# Design review: a minibinder against a VapC family toxin

The target is a VapC family toxin from a type II toxin-antitoxin system of Pseudomonadota. The site is a mostly helical surface with a hydrophobic patch between charged side chains.

Target sequence, which may be one domain of the protein: MTLVVDASVAVKWLVREHDTDAARQLFALPDPLIAPDWLIVEAANTFWRKVKAAELAEGNAKQNLNDLPEFFSRLYPSPGLVSGALAIAFHVRHPVYDCLYIELARQMGCRMVTADKELLKRVAGSEYADLVVDLGIYAMPESPT

Starting binder, 70 residues in four helices: SEKEELLKEVLNQILALKRPESERVVDEIQRIMDENEGDDDKAEEEIEELEDKYPEFARYAKFLYVVIRR

On the target, Leu14, Phe27, Ala28, Leu33 and Phe71 form the patch, flanked by Arg16, Asp21 and Arg24 and by Gln63, Asn64, Asp67 and Glu70. The starting binder lays helix 4 across the patch and brings helix 1 up to the arginines.

All structures and binding outcomes here come from computation, and none has been measured. Each mutant carries substitutions in the binder and is compared with the baseline, the best design up to that point.

1. E9I+L17K+Y60A+R70Q alters four contact residues. Glu9 forms salt bridges with target Arg16 and Arg24, Leu17 and Tyr60 rest on target Ala28, and Arg70 hydrogen-bonds to target Gln63 and Asn64. Predicted binding is far weaker, and no reliable pose emerges. Losing both charge pairing and packing is a plausible cause.

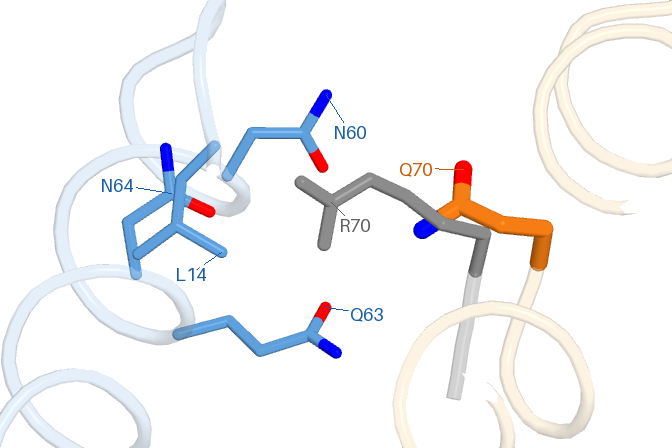
R70Q laid onto the baseline pose, with the old side chain gray, the new one orange, and target Asn60, Gln63 and Asn64 blue. Dashes in these pictures mark polar contacts in a single prediction; the discussion ignores those that don't recur across predictions.

2. In L11M+R19F+E23D+I68V, only the loop residue Arg19 has a steady contact, a hydrogen bond to the backbone of target Ala28. The mutant ranks far worse and cannot be placed with confidence. A phenylalanine side chain cannot make that bond, though the other substitutions might also disturb the binder's fold.

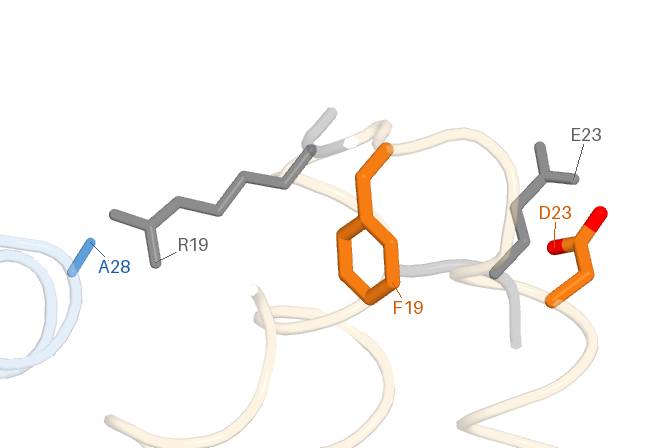
R19F and E23D, shown with target Ala28.

3. E2Y+E9A+Y60W+R69Q replaces Glu2, which grazes target Asn60, and Tyr60, which lies against target Phe27 and Ala28. Glu9 pairs with the target arginines, and Arg69 with target Asp67. The set is expected to hurt badly. The binding geometry becomes uncertain, perhaps because salt bridges on both flanks disappear together.

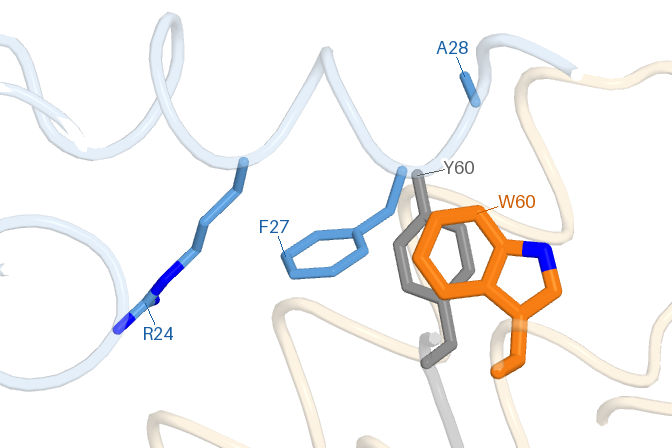
Y60W beside target Arg24, Phe27 and Ala28.

4. E9D+Y60I+F63Q+V66S changes the Glu9 salt bridges, the Tyr60 packing and the middle of the interface. There, Phe63 contacts target Leu14, Arg24, Phe27 and Phe71, and Val66 contacts target Leu14, Asp67 and Phe71. Predicted binding is much weaker, with no dependable pose. Glutamine and serine probably cover this nonpolar surface poorly.

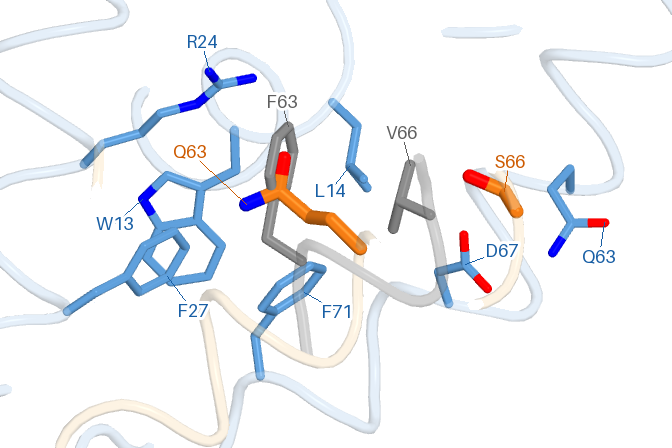
F63Q and V66S with target Leu14, Phe27, Asp67 and Phe71.

5. E9W+R19Y+F63I puts aromatic rings in place of Glu9, the partner of the target arginines, and Arg19, the partner of target Ala28. It also exchanges the Phe63 ring on the patch for a branched side chain. This mutant ranks far worse and has no clear placement. Isoleucine is still hydrophobic, so its shape or the lost polar contacts may be responsible.

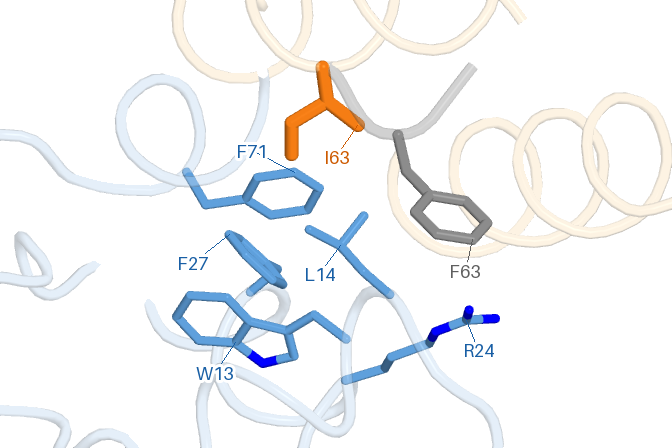
F63I among target Trp13, Leu14, Phe27 and Phe71.

6. Q13E+E23K+D41E+R59L involves two contact residues, since Glu23 and Asp41 have no steady partner. Gln13 in helix 1 hydrogen-bonds to target Asp21 and leans on target Arg24. Arg59 in helix 4 lies against target Phe27 and Leu33 and bonds to the backbone of target Leu29 and Asp31. Predicted binding is stronger, and all four substitutions enter the baseline. Leu59 gives up the backbone bonds but keeps the packing and adds target Phe71. Glu13 gains a salt bridge to target Arg24, despite the like charge of target Asp21 nearby. Elsewhere, binder Lys62 pairs with target Glu70, while Tyr60 leaves target Ala28. Fuller hydrophobic cover and new charge pairs could both contribute, and their effects cannot be separated.

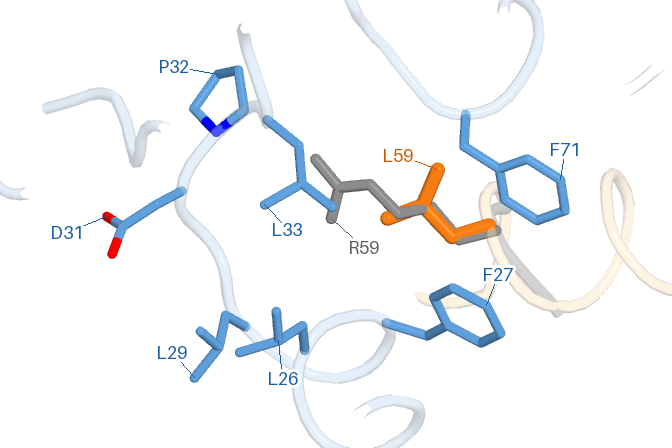
R59L with target Phe27, Leu29, Asp31, Leu33 and Phe71.

7. E13I+L17N+R19G+K62Q replaces Glu13 and Lys62, which pair with target Arg24 and Glu70 respectively, and Leu17 and Arg19, which both meet target Ala28. The combination is expected to hurt greatly, and the pose is unresolved. Neither salt bridge can form with neutral side chains, and glycine may loosen the loop.

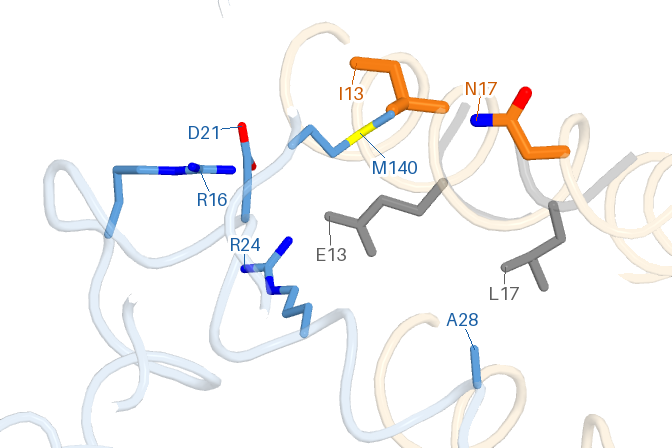
E13I and L17N laid onto the baseline pose near target Asp21, Arg24 and Ala28.

8. E51G+F63M+V66L keeps hydrophobic side chains where Phe63 and Val66 cover target Leu14 and Phe71. Glu51 in helix 3 has no steady contact. The mutant ranks far worse. Met63 touches only target Arg24 and Phe71, and Leu66 touches target Asp67, Glu70 and Phe71. Neither reaches target Leu14, and the bond from the binder backbone to target Gln63 is gone. The pair may seat helix 4 differently, or glycine may destabilize helix 3.

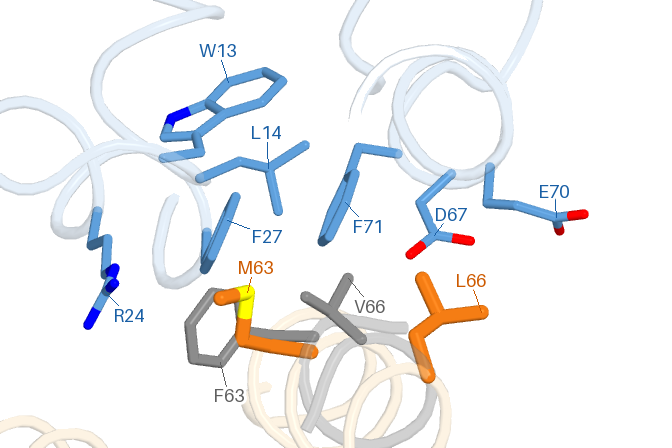
F63M and V66L with target Leu14, Arg24, Phe27, Glu70 and Phe71.

9. L6F+E9L+R69Y+R70I acts on both flanks. Leu6 brushes target Arg24, Glu9 pairs with the target arginines, and Arg69 and Arg70 engage target Gln63, Asn64 and Asp67. Predicted binding is far weaker, and no trustworthy complex results. These polar edges probably gain little from hydrophobic bulk in place of charged partners.

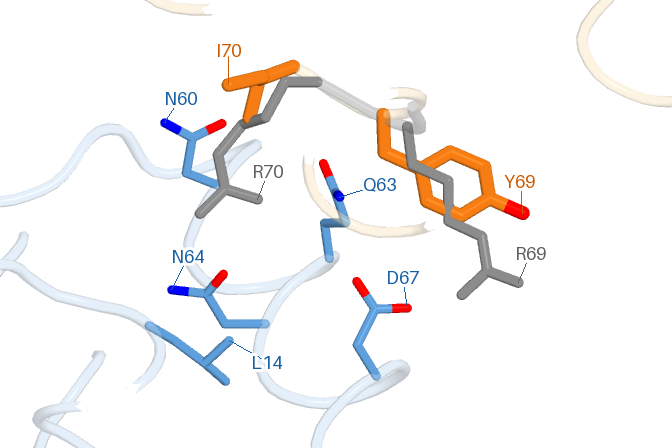
R70I and R69Y laid onto the baseline pose beside target Asn60, Gln63, Asn64 and Asp67.

10. R19K+L59N+Y60F changes Arg19, bonded to target Ala28, along with Leu59 and Tyr60, which share target Phe27. The result ranks much worse. Lys19 hardly reaches target Ala28, although Phe60 contacts both it and target Phe27. Asn59 bonds to the backbone of target Leu29 and Asp31 but misses target Phe71, and binder Lys62 loses target Glu70. The restored backbone bonds apparently do not offset these losses.

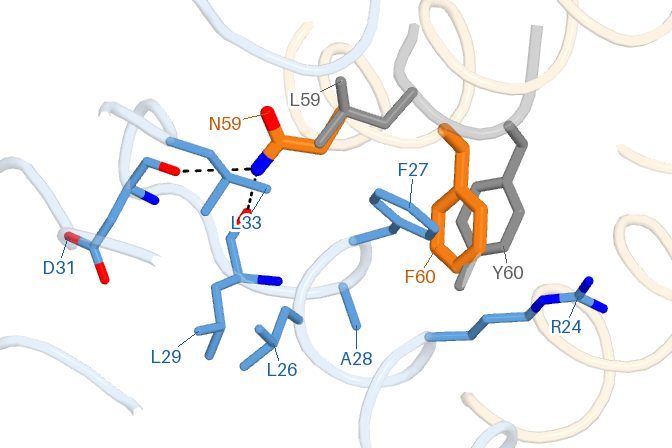
L59N and Y60F with target Phe27, Ala28, Leu29, Asp31 and Leu33.

11. E13D+L59K+F63Q+V66R shortens Glu13, the partner of target Arg24, and replaces Leu59, Phe63 and Val66, which all contact target Phe71. It is expected to hurt severely, and the binder finds no convincing position. Burying three polar or charged groups against the patch is the likely cost.

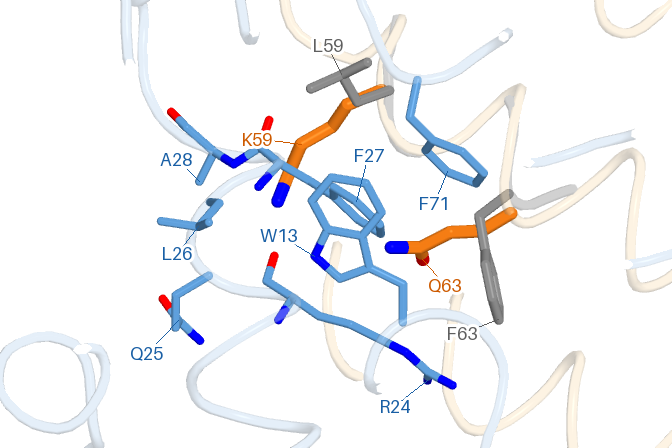
L59K and F63Q laid onto the baseline pose with target Arg24, Phe27 and Phe71.

12. E9T+Y60A+K62Y replaces Glu9 at the target arginines, Tyr60 at target Phe27, and Lys62 at target Glu70 and Phe71. Predicted binding is much weaker, and the pose is uncertain. A new ring at binder position 62 seemingly cannot make up for the missing salt bridges and the ring removed at 60.

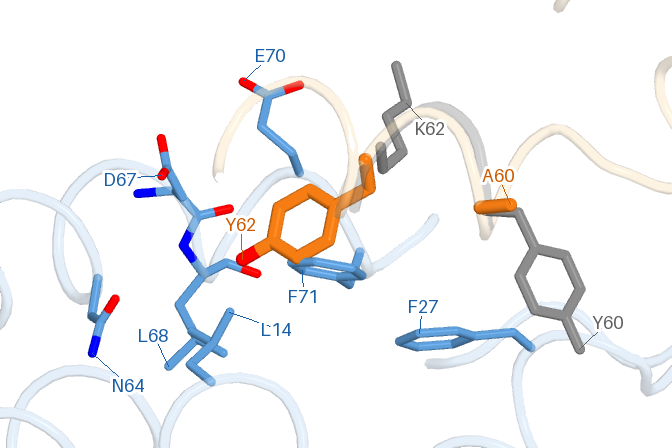
K62Y and Y60A laid onto the baseline pose near target Phe27, Glu70 and Phe71.

13. Y60W+F63T+R69Q+R70I changes Tyr60 and Phe63, both against target Phe27, and the terminal arginines that engage target Gln63, Asn64 and Asp67. It ranks far worse, with no reliable placement. Threonine may leave the patch underfilled just as the binder's end loses its positive charges.

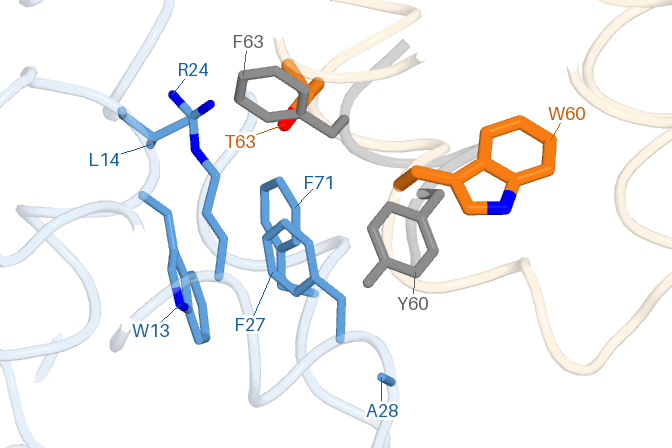
F63T and Y60W laid onto the baseline pose with target Leu14, Phe27, Ala28 and Phe71.

14. E2K+E13Q+Y65G replaces Glu2, now hydrogen-bonded to target Asn60, Glu13, paired with target Arg24, and Tyr65, which skims target Gln63. Predicted binding is weaker. Lys2 and Gly65 have no steady contacts, and Gln13 rests on target Arg24 without a salt bridge. Binder Lys62 loses target Glu70 and Phe71, although Arg69 picks up that glutamate. The lost contacts, or a flexible glycine within helix 4, could explain the decline.

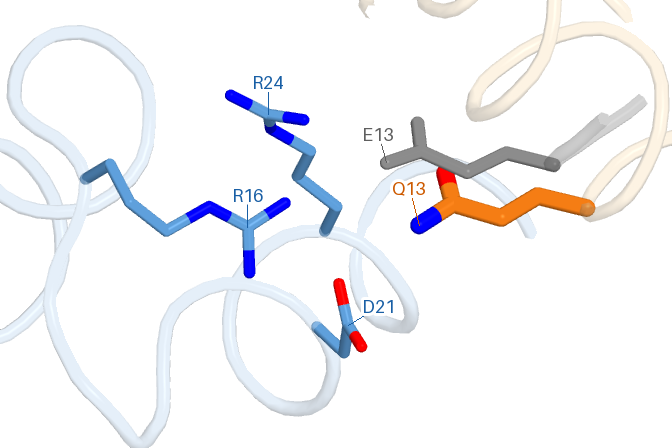
E13Q near target Arg16, Asp21 and Arg24.

15. R24K+F63M+Y65A changes the binder's own Arg24, a helix 2 residue with no steady contact, together with Phe63 on the patch and Tyr65 at the fringe near target Gln63. The mutant ranks better, and all three substitutions join the baseline. Met63 contacts target Leu14, Phe27 and Phe71 but not target Arg24. Binder Arg19 adds packing against target Ala28, while Val66 loses target Leu14 and Glu2 loses target Asn60. These contacts do not clearly explain the gain. Since mutant 8 also carries F63M, its poor result probably involves E51G or V66L, alone or in combination with the methionine.

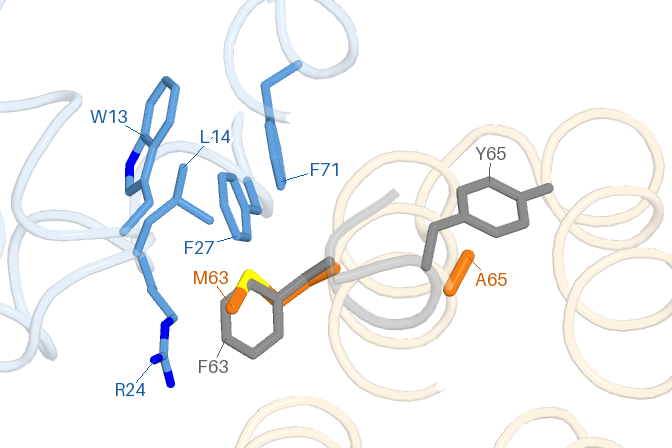
F63M and Y65A with target Leu14, Arg24, Phe27 and Phe71.

16. L11K+R19G+Y60D replaces Leu11, which has no steady contact, and Arg19 and Tyr60, both against target Ala28. In this baseline Tyr60 also meets target Phe27 and bonds to the backbone of target Arg24. The set is expected to hurt a great deal, leaving no dependable pose. Aspartate likely suits this nonpolar spot poorly, and the other two substitutions may unsettle the fold.

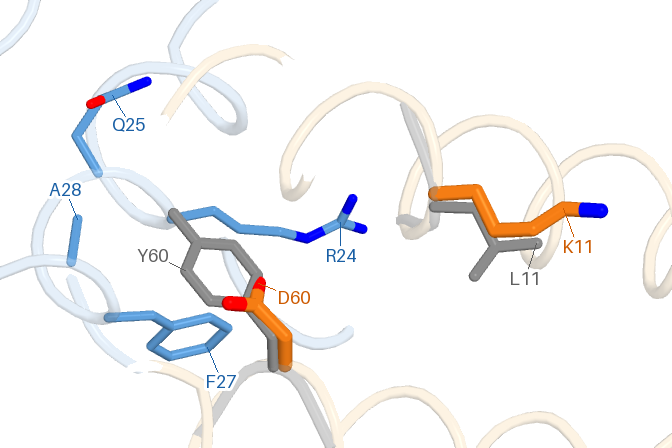
Y60D and L11K laid onto the baseline pose near target Arg24, Phe27 and Ala28.

17. E13Q+L17F+M63D+V66R alters Glu13 at target Arg24, Leu17 at target Ala28, and Met63 and Val66 at target Phe71. Predicted binding is far weaker, and the complex is poorly defined. The probable main penalty is stripping water from two charges placed over the patch.

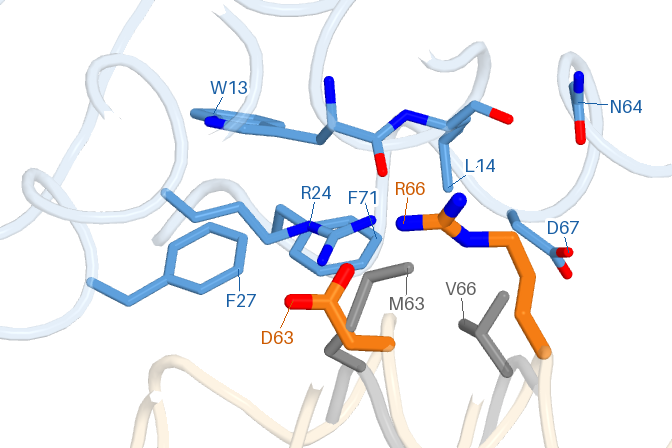
M63D and V66R laid onto the baseline pose with target Leu14, Phe27, Asp67 and Phe71.

18. L6E+L59M+R70F replaces Leu6, in slight contact with target Arg24, Leu59, against target Phe27, Leu33 and Phe71, and Arg70, bonded to target Asn64. It ranks far worse. Glu6 gains salt bridges to target Arg16 and Arg24, but Met59 misses target Leu33 and Phe70 only grazes target Leu14. Binder Leu17 and Arg19 lose their packing against target Ala28, and Met63 loses target Leu14. Extra charge pairs appear unable to repay so much lost contact.

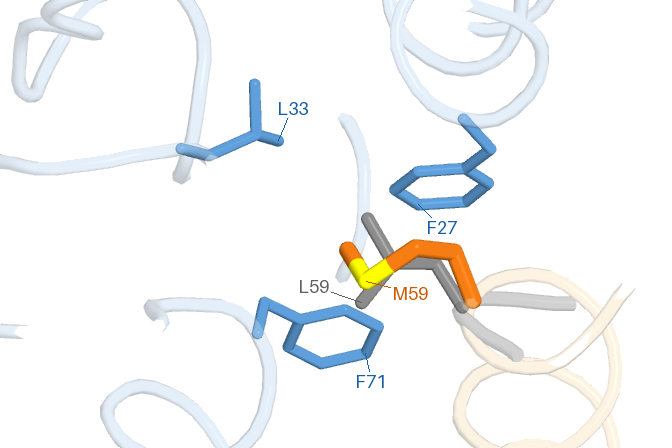
L59M beside target Phe27, Leu33 and Phe71.

19. L6Q+Y60V+V66K changes Leu6 near target Arg24, Tyr60 on target Phe27 and Ala28, and Val66 on target Asp67 and Phe71. Predicted binding is much weaker, with no credible pose. Lysine could in principle pair with the nearby target acids, but the loss of valine's fit and tyrosine's ring may outweigh that.

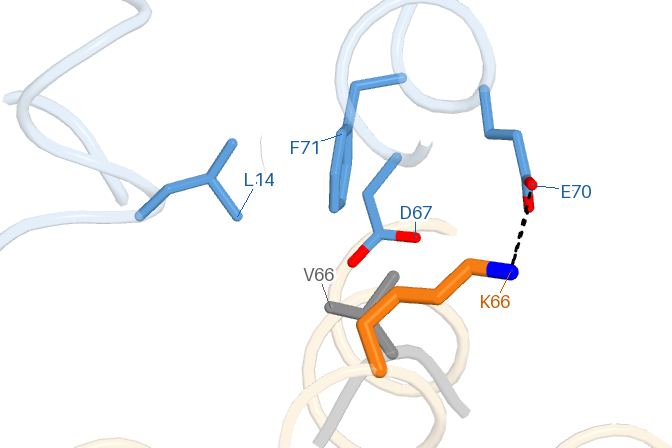
V66K with target Leu14, Asp67, Glu70 and Phe71.

The best design overall is mutant 15, which carries Q13E+E23K+R24K+D41E+R59L+F63M+Y65A. It ranks better than the start, and its interface is predicted with confidence.

Final sequence: SEKEELLKEVLNEILALKRPESKKVVDEIQRIMDENEGDDEKAEEEIEELEDKYPEFALYAKMLAVVIRR

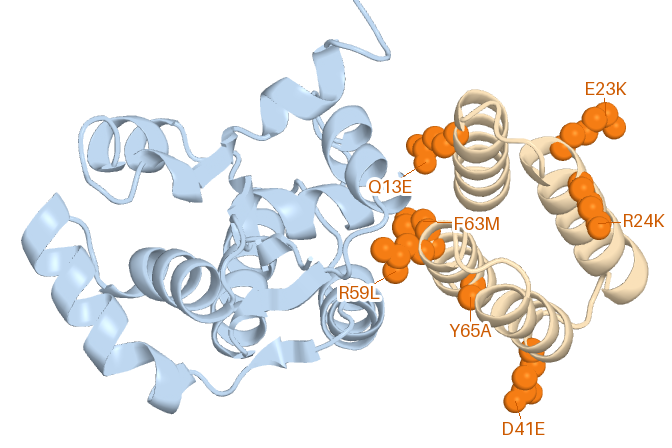
The final complex, with the target pale blue, the binder pale orange, and side chains that differ from the start as orange spheres.

The predictions favor a hydrophobic face on helix 4 with complementary charges on either side, although every mutant combines substitutions, so single-position preferences remain inferences. On that face, binder Leu59 covers target Phe27, Leu33 and Phe71, and Tyr60 covers target Phe27 and Ala28. Methionine or phenylalanine at binder position 63 spans target Leu14, Phe27 and Phe71, and the compact Val66 sits against target Asp67 and Phe71.

Around this core, the predictions favor glutamate at binder positions 9 and 13 facing the target arginines, and Lys62 and Arg69 facing the acidic flank at target Asp67 and Glu70. Binder Leu17 and Arg19 hold target Ala28, while Arg70 bonds to target Asn64. They disfavor combinations that put polar or charged side chains at binder positions 63 and 66, remove the ring at 60, trade the flanking charges for hydrophobic bulk, or introduce glycine into a helix.